User: A phenylalanine on one of the target's helices meets two helices of the binder at once. The target is a nuclear transport factor 2 family protein from Bradyrhizobium niftali, possibly a single domain of it, and the binder is a 63-residue minibinder.

Target: MDDLERLSVEQACTRLINEYARRIDRETTEKGFELFADDCRLILNNRGQTYNGRKEWEFIAQSQTKGQHTGNYVQRHVVTGIIIDAKDKDHASGTSMVLLYRSRWDLSKGPSPILAPEIFHWDDDFVRTPAGWKFTRHELSPYIYASPFADWPNVNPLTRS

Starting binder: SKDDEEDEALIEKFMDDFNKMAANPDVTEAQLEALEKKTEKKMKSPKMKKKLKKAYQGLLALQ

Predicted complex (target, then binder):
């Protein structure tokens, strides 16, 4: 695999990770699990659960769709430290560190100070398909837990959409 | 089976109720667990009870 092909694979998979984060944070109407291959393994080590294939994780994807635009808080998955290992033109793996910030809206002071984030890793496998690159493994491993959100009064105006 | 079909409908209702409850920022894990336990008590199929528990854990993991 030449250098241009390697860089192309790295860029595509880096884009896929960032797009997944945008979708699960509701920055777009597109859904995060649409980026999964049908046989994708979803591994949630924070609760010790493994979901093999669409039939096992589809219910979570459906729930994710129905639970948008609610609550008195906002969240952002800040993805950093992305390293992609291009195996060949159609296969790659990647690791990233994720800082998950959640904050309540403080009507008296504006946006509340955020708490320390939850910090975890994503460990991913990817395949190129005719429809584009897809996850074939998405593995979440928690490392550092944040305190609960600060006790901020009032309705969060950012959840109205 | 008929029991599996009825229990699948209970899981679908559980998913909807979970999402409505989780939309409230003041909801507690204890309240969500109570919903899971209430749903499980209505179910007949051990296979479907395992599916419910696995669904519940996944939903919590992604909250």
């Amino acid at each position: 695999m030449d250098d241009l092909e390697r860089l192309s694979v790295e860029q595509a998979c880096t884009r896929l990770i960032n797009e997944y984060a945008r979708r699960i944070d509701r920055e777009t109407t597109e859904k995060g699990f649409e980026l999964f291959a049908d046989d994708c393994r979803l591994i949630l080590n924070n609760r010790g659960q493994t979901y093999n294939g669409r039939k096992e994780w589809e219910f979570i994807a459906q729930s994710q769709t129905k639970g948008q635009h609610t609550g008195n808080y906002v969240q952002r998955h800040v993805v950093t430290g992305i390293i992609i290992d291009a195996k060949d033109k159609d296969h790659a793996s990647g690791t990233s560190m994720v800082l998950l910030y959640r904050s309540r809206w403080d009507l008296s002071k504006g946006p509340s100070p955020i708490l320390a984030p939850e910090i975890f890793h994503w460990d991913d496998d990817f395949v190129r398909t005719p429809a584009g690159w897809k996850f074939t493994r998405h593995e979440l491993s928690p490392y550092i837990y944040a305190s609960p959100f600060a006790d901020w009064p009032n309705v969060n105006p950012l959840t109205r959409s | 089976s008929k029991d599996d079909e009825e229990d699948e409908a209970l899981i679908e209702k559980f998913m909807d109720d979970f999402n409505k409850m989780a939309a409230n920022p003041d909801v507690t894990e204890a309240q969500l667990e109570a919903l899971e336990k209430k749903t499980e008590k209505k179910m007949k199929s051990p296979k479907m009870k395992k599916k419910l528990k696995k669904a519940y854990q996944g939903l919590l993991a992604l909250q």

How do they fit together?

Advisor: All structures and outcomes here are computed, so they are plausible estimates and not measurements. That phenylalanine, the target's Phe59, touches the binder's Met15 and Ala55. The binder's third helix also runs past the target's Arg47, Gln49 and Tyr51 and reaches Leu44 and Ile60. Each round is compared with the template, the best design so far.

User: The first round puts phenylalanine in place of the binder's Leu62. Is that a stronger binder, a weaker one, or no change?

Advisor: A weaker binder, by prediction. Leu62, on the third helix, rests against the target's Leu44 and Ile60. An aromatic ring is chemically reasonable beside them, but the variant has no reliable pose to show what goes amiss. The starting design remains the template.

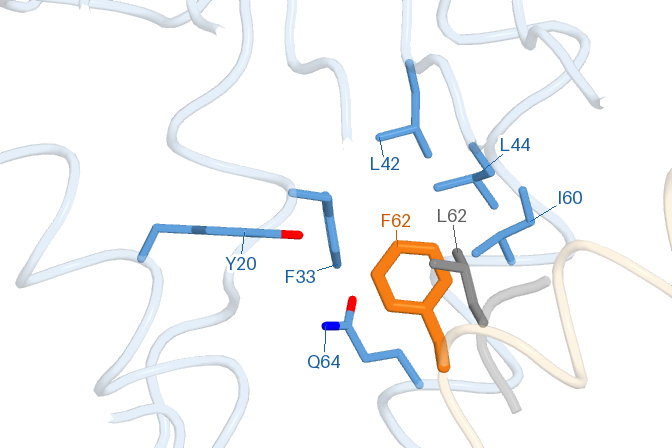
Phenylalanine in place of Leu62 near the target's Leu42, Leu44 and Ile60, with the old side chain gray, the new one orange and target residues blue. Dashes in these pictures mark polar contacts in a single prediction; a bond that most other predictions lack is treated as absent in the text.

User: Would lysine in place of Ala23, glutamine in place of both Glu29 and Lys54, and isoleucine in place of Leu60 disrupt binding?

Advisor: Yes, predicted binding is badly disrupted. In the template, Ala23 grazes the target's Gly71, Leu60 leans on its Arg47, and Glu29 and Lys54 form salt bridges with its Arg47 and Glu56, respectively. Neutral glutamines cannot keep those charge pairs, but with several substitutions and no trustworthy pose, none can be singled out.

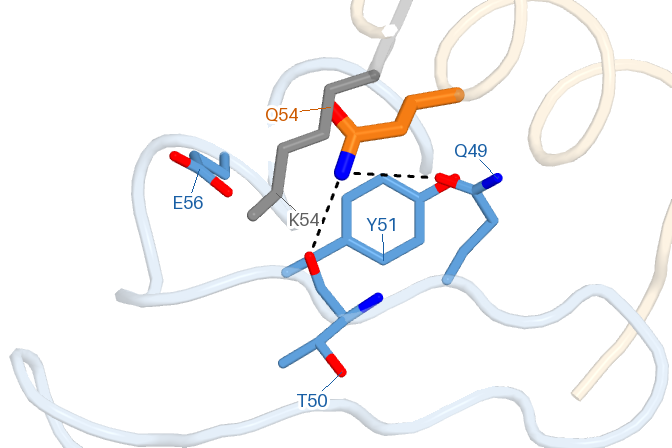
Glutamine in place of Lys54, with the target's Gln49, Thr50, Tyr51 and Glu56.

User: Does leucine in place of Lys54, alone, enhance affinity over the template?

Advisor: No, predicted affinity is greatly diminished, and the pose becomes uncertain. Besides pairing with the target's Glu56, this third-helix lysine hydrogen-bonds to the backbone of Thr50 and lies against Tyr51, which its own backbone also bonds to. Leucine could imitate the greasy stem but not the charged tip, so the tip probably matters. Lys54 stays.

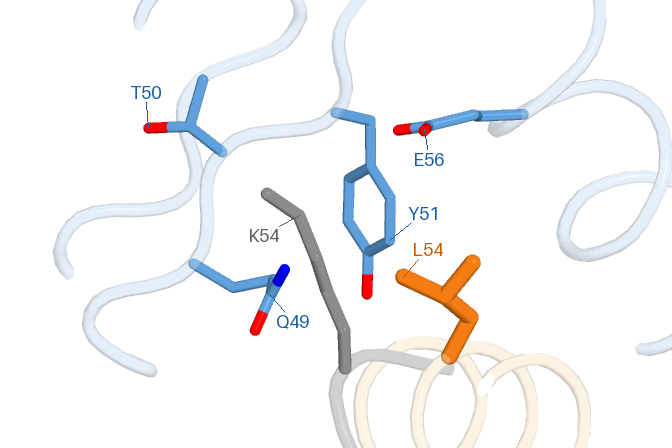
Leucine in place of Lys54, beside the target's Thr50, Tyr51 and Glu56.

User: Is glutamine in place of Pro25 affinity-enhancing, affinity-reducing or neutral?

Advisor: About neutral, as modelled. This residue sits in the loop after the binder's first helix. Proline rests on the target's Asn72, whereas glutamine lies against Arg104 in a shifted pose. One contact seems to be traded for another, and the template is unchanged.

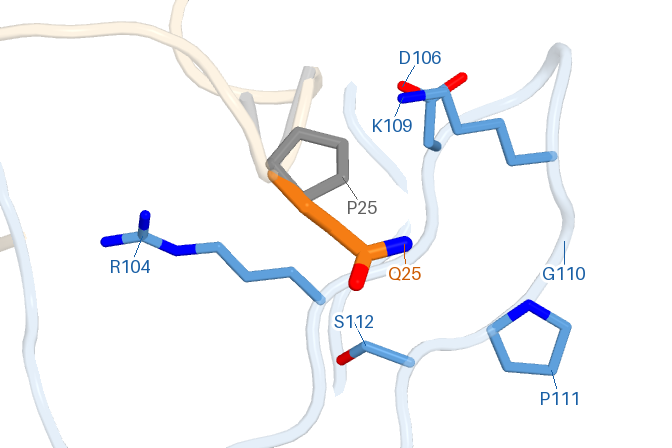
Glutamine in place of Pro25 near the target's Arg104 and Asp106, with the old binder laid onto the new pose.

User: How would asparagine in place of Gln57 change the interaction?

Advisor: It likely wouldn't, according to the prediction. The pose shifts, but the shorter amide on the third helix still hydrogen-bonds to the target's Arg47 and sits against Gln49. Either length seems to serve, and the template keeps Gln57.

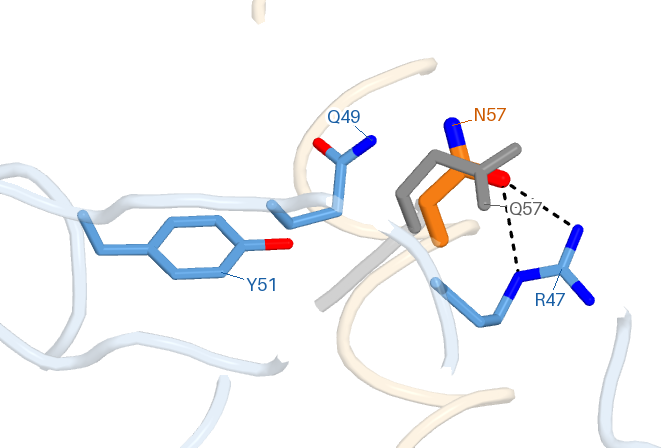
Asparagine in place of Gln57, with the target's Arg47, Gln49 and Tyr51.

User: Take glutamine in place of Pro25, aspartate in place of both Glu29 and Gln57, and phenylalanine in place of Leu62. Stronger, weaker or no change?

Advisor: A stronger predicted binder, and the new template. In a shifted pose, Asp57 makes a salt bridge with the target's Arg47 and a hydrogen bond to Gln49. Asp29, on the second helix, bonds to the target's Tyr73, where Glu29 had paired with Arg47. Phe62 adds the target's Leu42 to Leu44 and Ile60, while Gln25 only brushes the surface. The binder's backbone loses hydrogen bonds to Asn46 and Arg102.

No single substitution can take the credit. Phe62 alone was unfavorable, so its effect apparently depends on the rest of the design.

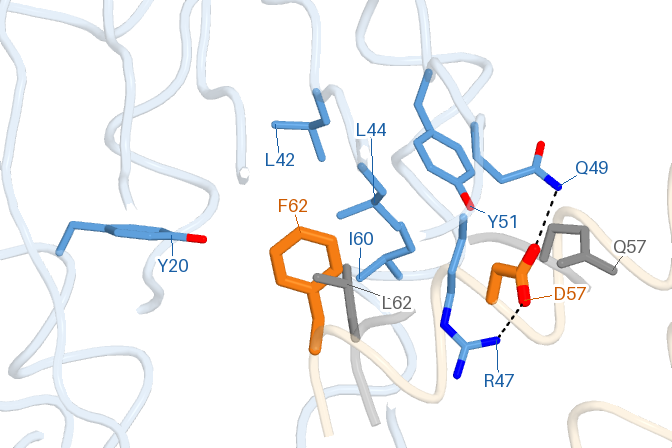
Phenylalanine in place of Leu62 and aspartate in place of Gln57, with the target's Leu42, Leu44, Arg47, Gln49 and Ile60.

User: Would proline in place of both Asn19 and Gln63, valine in place of Ala55 and tryptophan in place of Phe62 disrupt binding?

Advisor: Yes, severely, in the prediction. The pose moves, and Pro19 nearly loses touch with the target's Ser63. Val55 still meets Phe59, Trp62 reaches further to Tyr20 and His138, and Pro63 rests on Tyr73 without the earlier backbone bond to Arg26. New backbone bonds to Asp106 and Arg102 do not compensate. Proline may strain the first helix, or tryptophan may be too bulky, but this round cannot separate the causes.

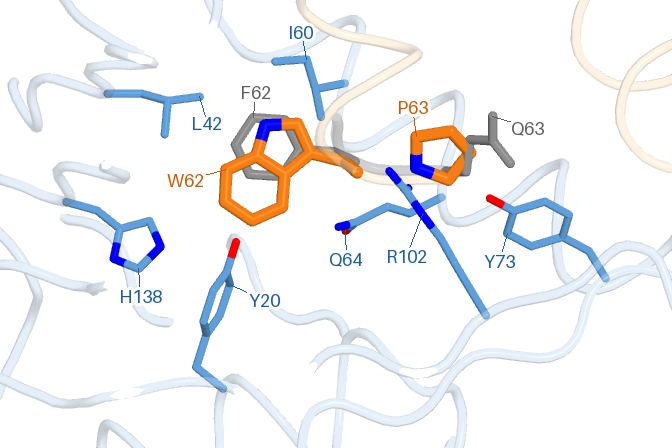
Tryptophan in place of Phe62 and proline in place of Gln63, with the target's Tyr20, Leu42, Ile60, Tyr73 and His138.

User: Does arginine in place of Gln63 give higher affinity than the template?

Advisor: Yes, predicted affinity is enhanced, and Arg63 is carried forward. At the binder's C-terminus, glutamine made a backbone hydrogen bond to the target's Arg26. Arginine lies along the target's Tyr73 and hydrogen-bonds to it. Its long, polar side chain may gain enough to offset the like charge of the target's nearby Arg102.

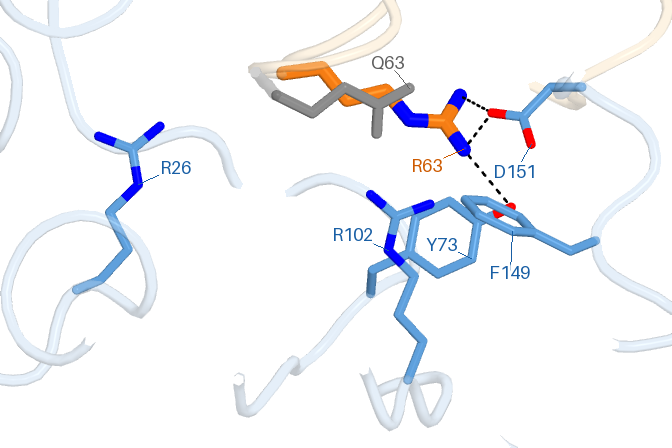
Arginine in place of Gln63, near the target's Arg26, Tyr73 and Arg102.

User: How would you classify leucine in place of Phe62 in this template?

Advisor: Strongly affinity-reducing, as computed. The ring now nestles among the target's Phe33, Leu42, Leu44 and Ile60, with a backbone bond to Gln64. Leucine keeps that bond and touches Leu42 and Ile60, but loses Phe33 and Leu44. Although it was preferred in the starting design, it seems too small for the pocket in this pose.

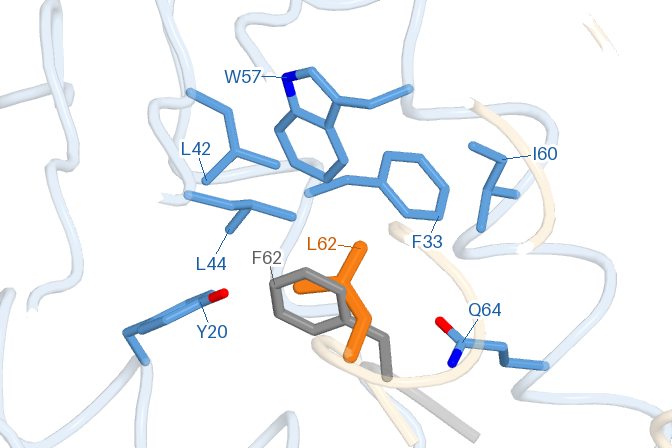
Leucine in place of Phe62, among the target's Phe33, Leu42, Leu44 and Ile60.

User: What would isoleucine in place of Phe62 do to the interaction?

Advisor: It is expected to weaken it greatly. Isoleucine touches only the target's Ile60 and Gln64, giving up Phe33, Leu42, Leu44 and the backbone bond. Being hydrophobic is apparently not enough without the ring's reach, so Phe62 stays.

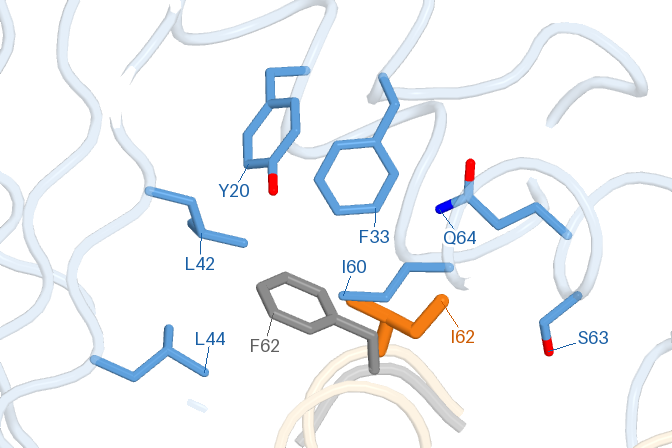
Isoleucine in place of Phe62, with the target's Phe33, Leu42, Ile60 and Gln64.

User: Consider asparagine in place of Ala23, tryptophan in place of Lys53, methionine in place of Gly58 and glutamine in place of Phe62. Stronger, weaker or unchanged?

Advisor: A far weaker predicted binder, with no dependable pose. In the template, the backbones of Ala23 and Gly58 bond to the target's Thr70 and Tyr51, respectively, and Lys53 skims Arg47 and Gln49. Polar glutamine is an unlikely fit for the oily pocket around Phe62, and methionine may crowd Tyr51, but neither effect is isolated.

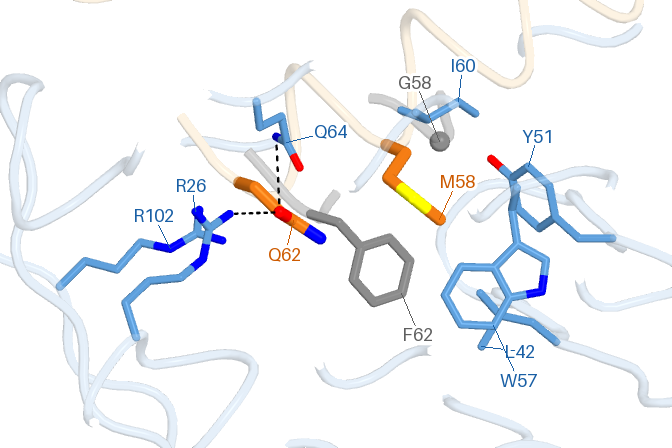
Glutamine in place of Phe62 and methionine in place of Gly58, with the target's Leu42, Tyr51 and Ile60.

User: Would valine in place of Gly58, by itself, disrupt binding?

Advisor: Yes, modelled binding suffers heavily, and no clear pose emerges. Glycine lets the third helix come close enough for its backbone to bond to the target's Tyr51. There is probably little room here for a sizeable side chain, which would fit the methionine variant too. Gly58 is kept.

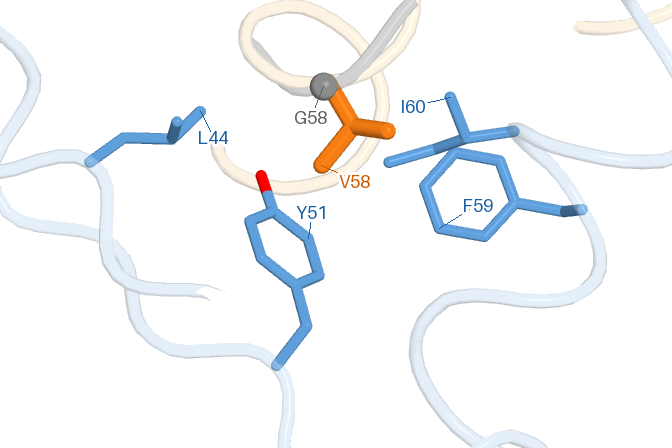
Valine in place of Gly58, laid onto the earlier design's pose beside the target's Leu44, Tyr51, Phe59 and Ile60.

User: Does tyrosine in place of Asp57 improve on the template's affinity?

Advisor: No, predicted affinity drops sharply. Tyrosine still lies against the target's Arg47 and Gln49, but the salt bridge to the former and the hydrogen bond to the latter are gone. As with the two amides earlier, this spot seems suited to a compact polar partner, and Asp57 stays.

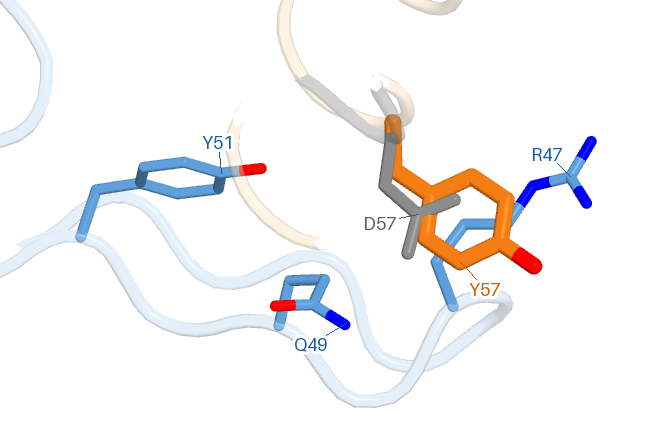
Tyrosine in place of Asp57, with the target's Arg47, Gln49 and Tyr51.

User: Does serine in place of Ala30 count as enhancing, reducing or neutral?

Advisor: Affinity-enhancing in the prediction, so it joins the template. Neither residue at this second-helix position has a lasting contact with the target. Elsewhere, the binder's Asp26 gains a hydrogen bond to the target's Asn72, and its Arg63 no longer sits close to Arg102. Any benefit looks indirect, and the contacts don't show how serine causes it.

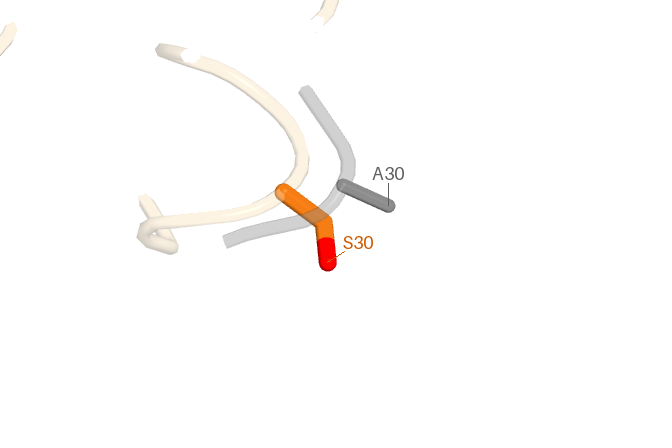
Serine in place of Ala30, with no target residue close enough to be drawn.

User: How would glutamate in place of the binder's Leu59 affect the interaction?

Advisor: It is predicted to weaken it drastically, leaving the pose unresolved. This third-helix leucine presses on the target's Phe59. A carboxylate there would remove hydrophobic contact and be costly to bury, which plausibly explains the loss. Leu59 remains.

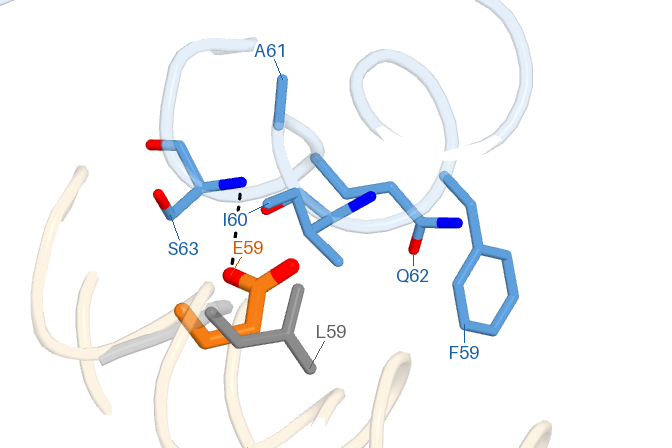
Glutamate in place of the binder's Leu59, near the target's Phe59 and Ile60.

User: And alanine in place of Arg63: stronger, weaker or no change?

Advisor: A much weaker binder, by prediction. In this template, Arg63 bonds through its backbone to the target's Arg26 and sits near the like-charged Arg104. With alanine, the pose shifts and the backbone bonds to Arg102 instead. The binder's Ala61 gains contact with Leu44, but its Asp26 loses Asn72 and its Leu59 leaves Phe59. Arginine may help hold the whole pose, though its own contacts don't fully explain why.

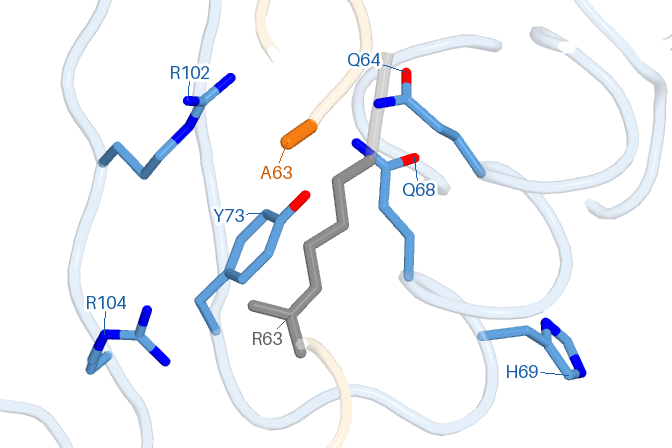
Alanine in place of Arg63, with the target's Tyr73, Arg102 and Arg104.

User: Which design is best overall?

Advisor: The template that gained Ser30. It differs from the start by Gln25, Asp29, Ser30, Asp57, Phe62 and Arg63, and it is predicted to bind far better, with a confidently modelled interface.

Final binder: SKDDEEDEALIEKFMDDFNKMAANQDVTDSQLEALEKKTEKKMKSPKMKKKLKKAYDGLLAFR

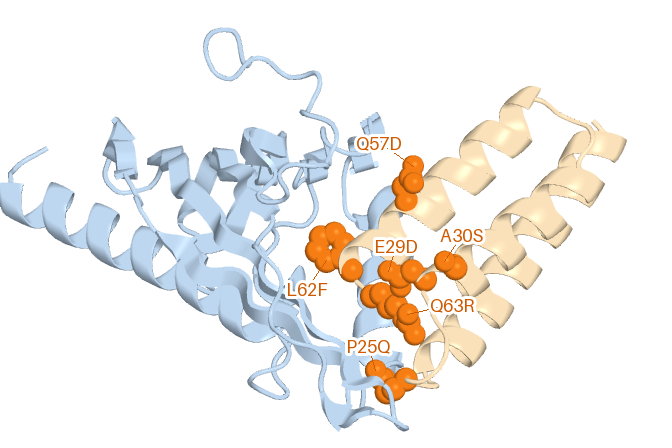
The whole final complex, with the target pale blue, the binder pale orange and the side chains that differ from the start as orange spheres.

User: What does this target want from a binder?

Advisor: The predictions favor an interface carried mainly by the binder's third helix. They favor lysine at position 54 for the target's Glu56 and Thr50 backbone, aspartate at 57 for Arg47 and Gln49, and glycine at 58 against Tyr51. The binder's Leu59, with Met15 and Ala55, supplies hydrophobic cover for the target's Phe59. In the final pose, position 62 needs a phenylalanine ring among the target's Phe33, Leu42 and Ile60. Arginine is preferred at 63 and serine at 30, for less clear reasons, while the binder's loop from Gln25 to Val27 adds hydrogen bonds to the target's Asn72 and Arg104.

The predictions argue against losing the charge at 54, adding bulk at 57 or 58, putting an acid at 59, or shrinking 62 or 63 once this pose is established.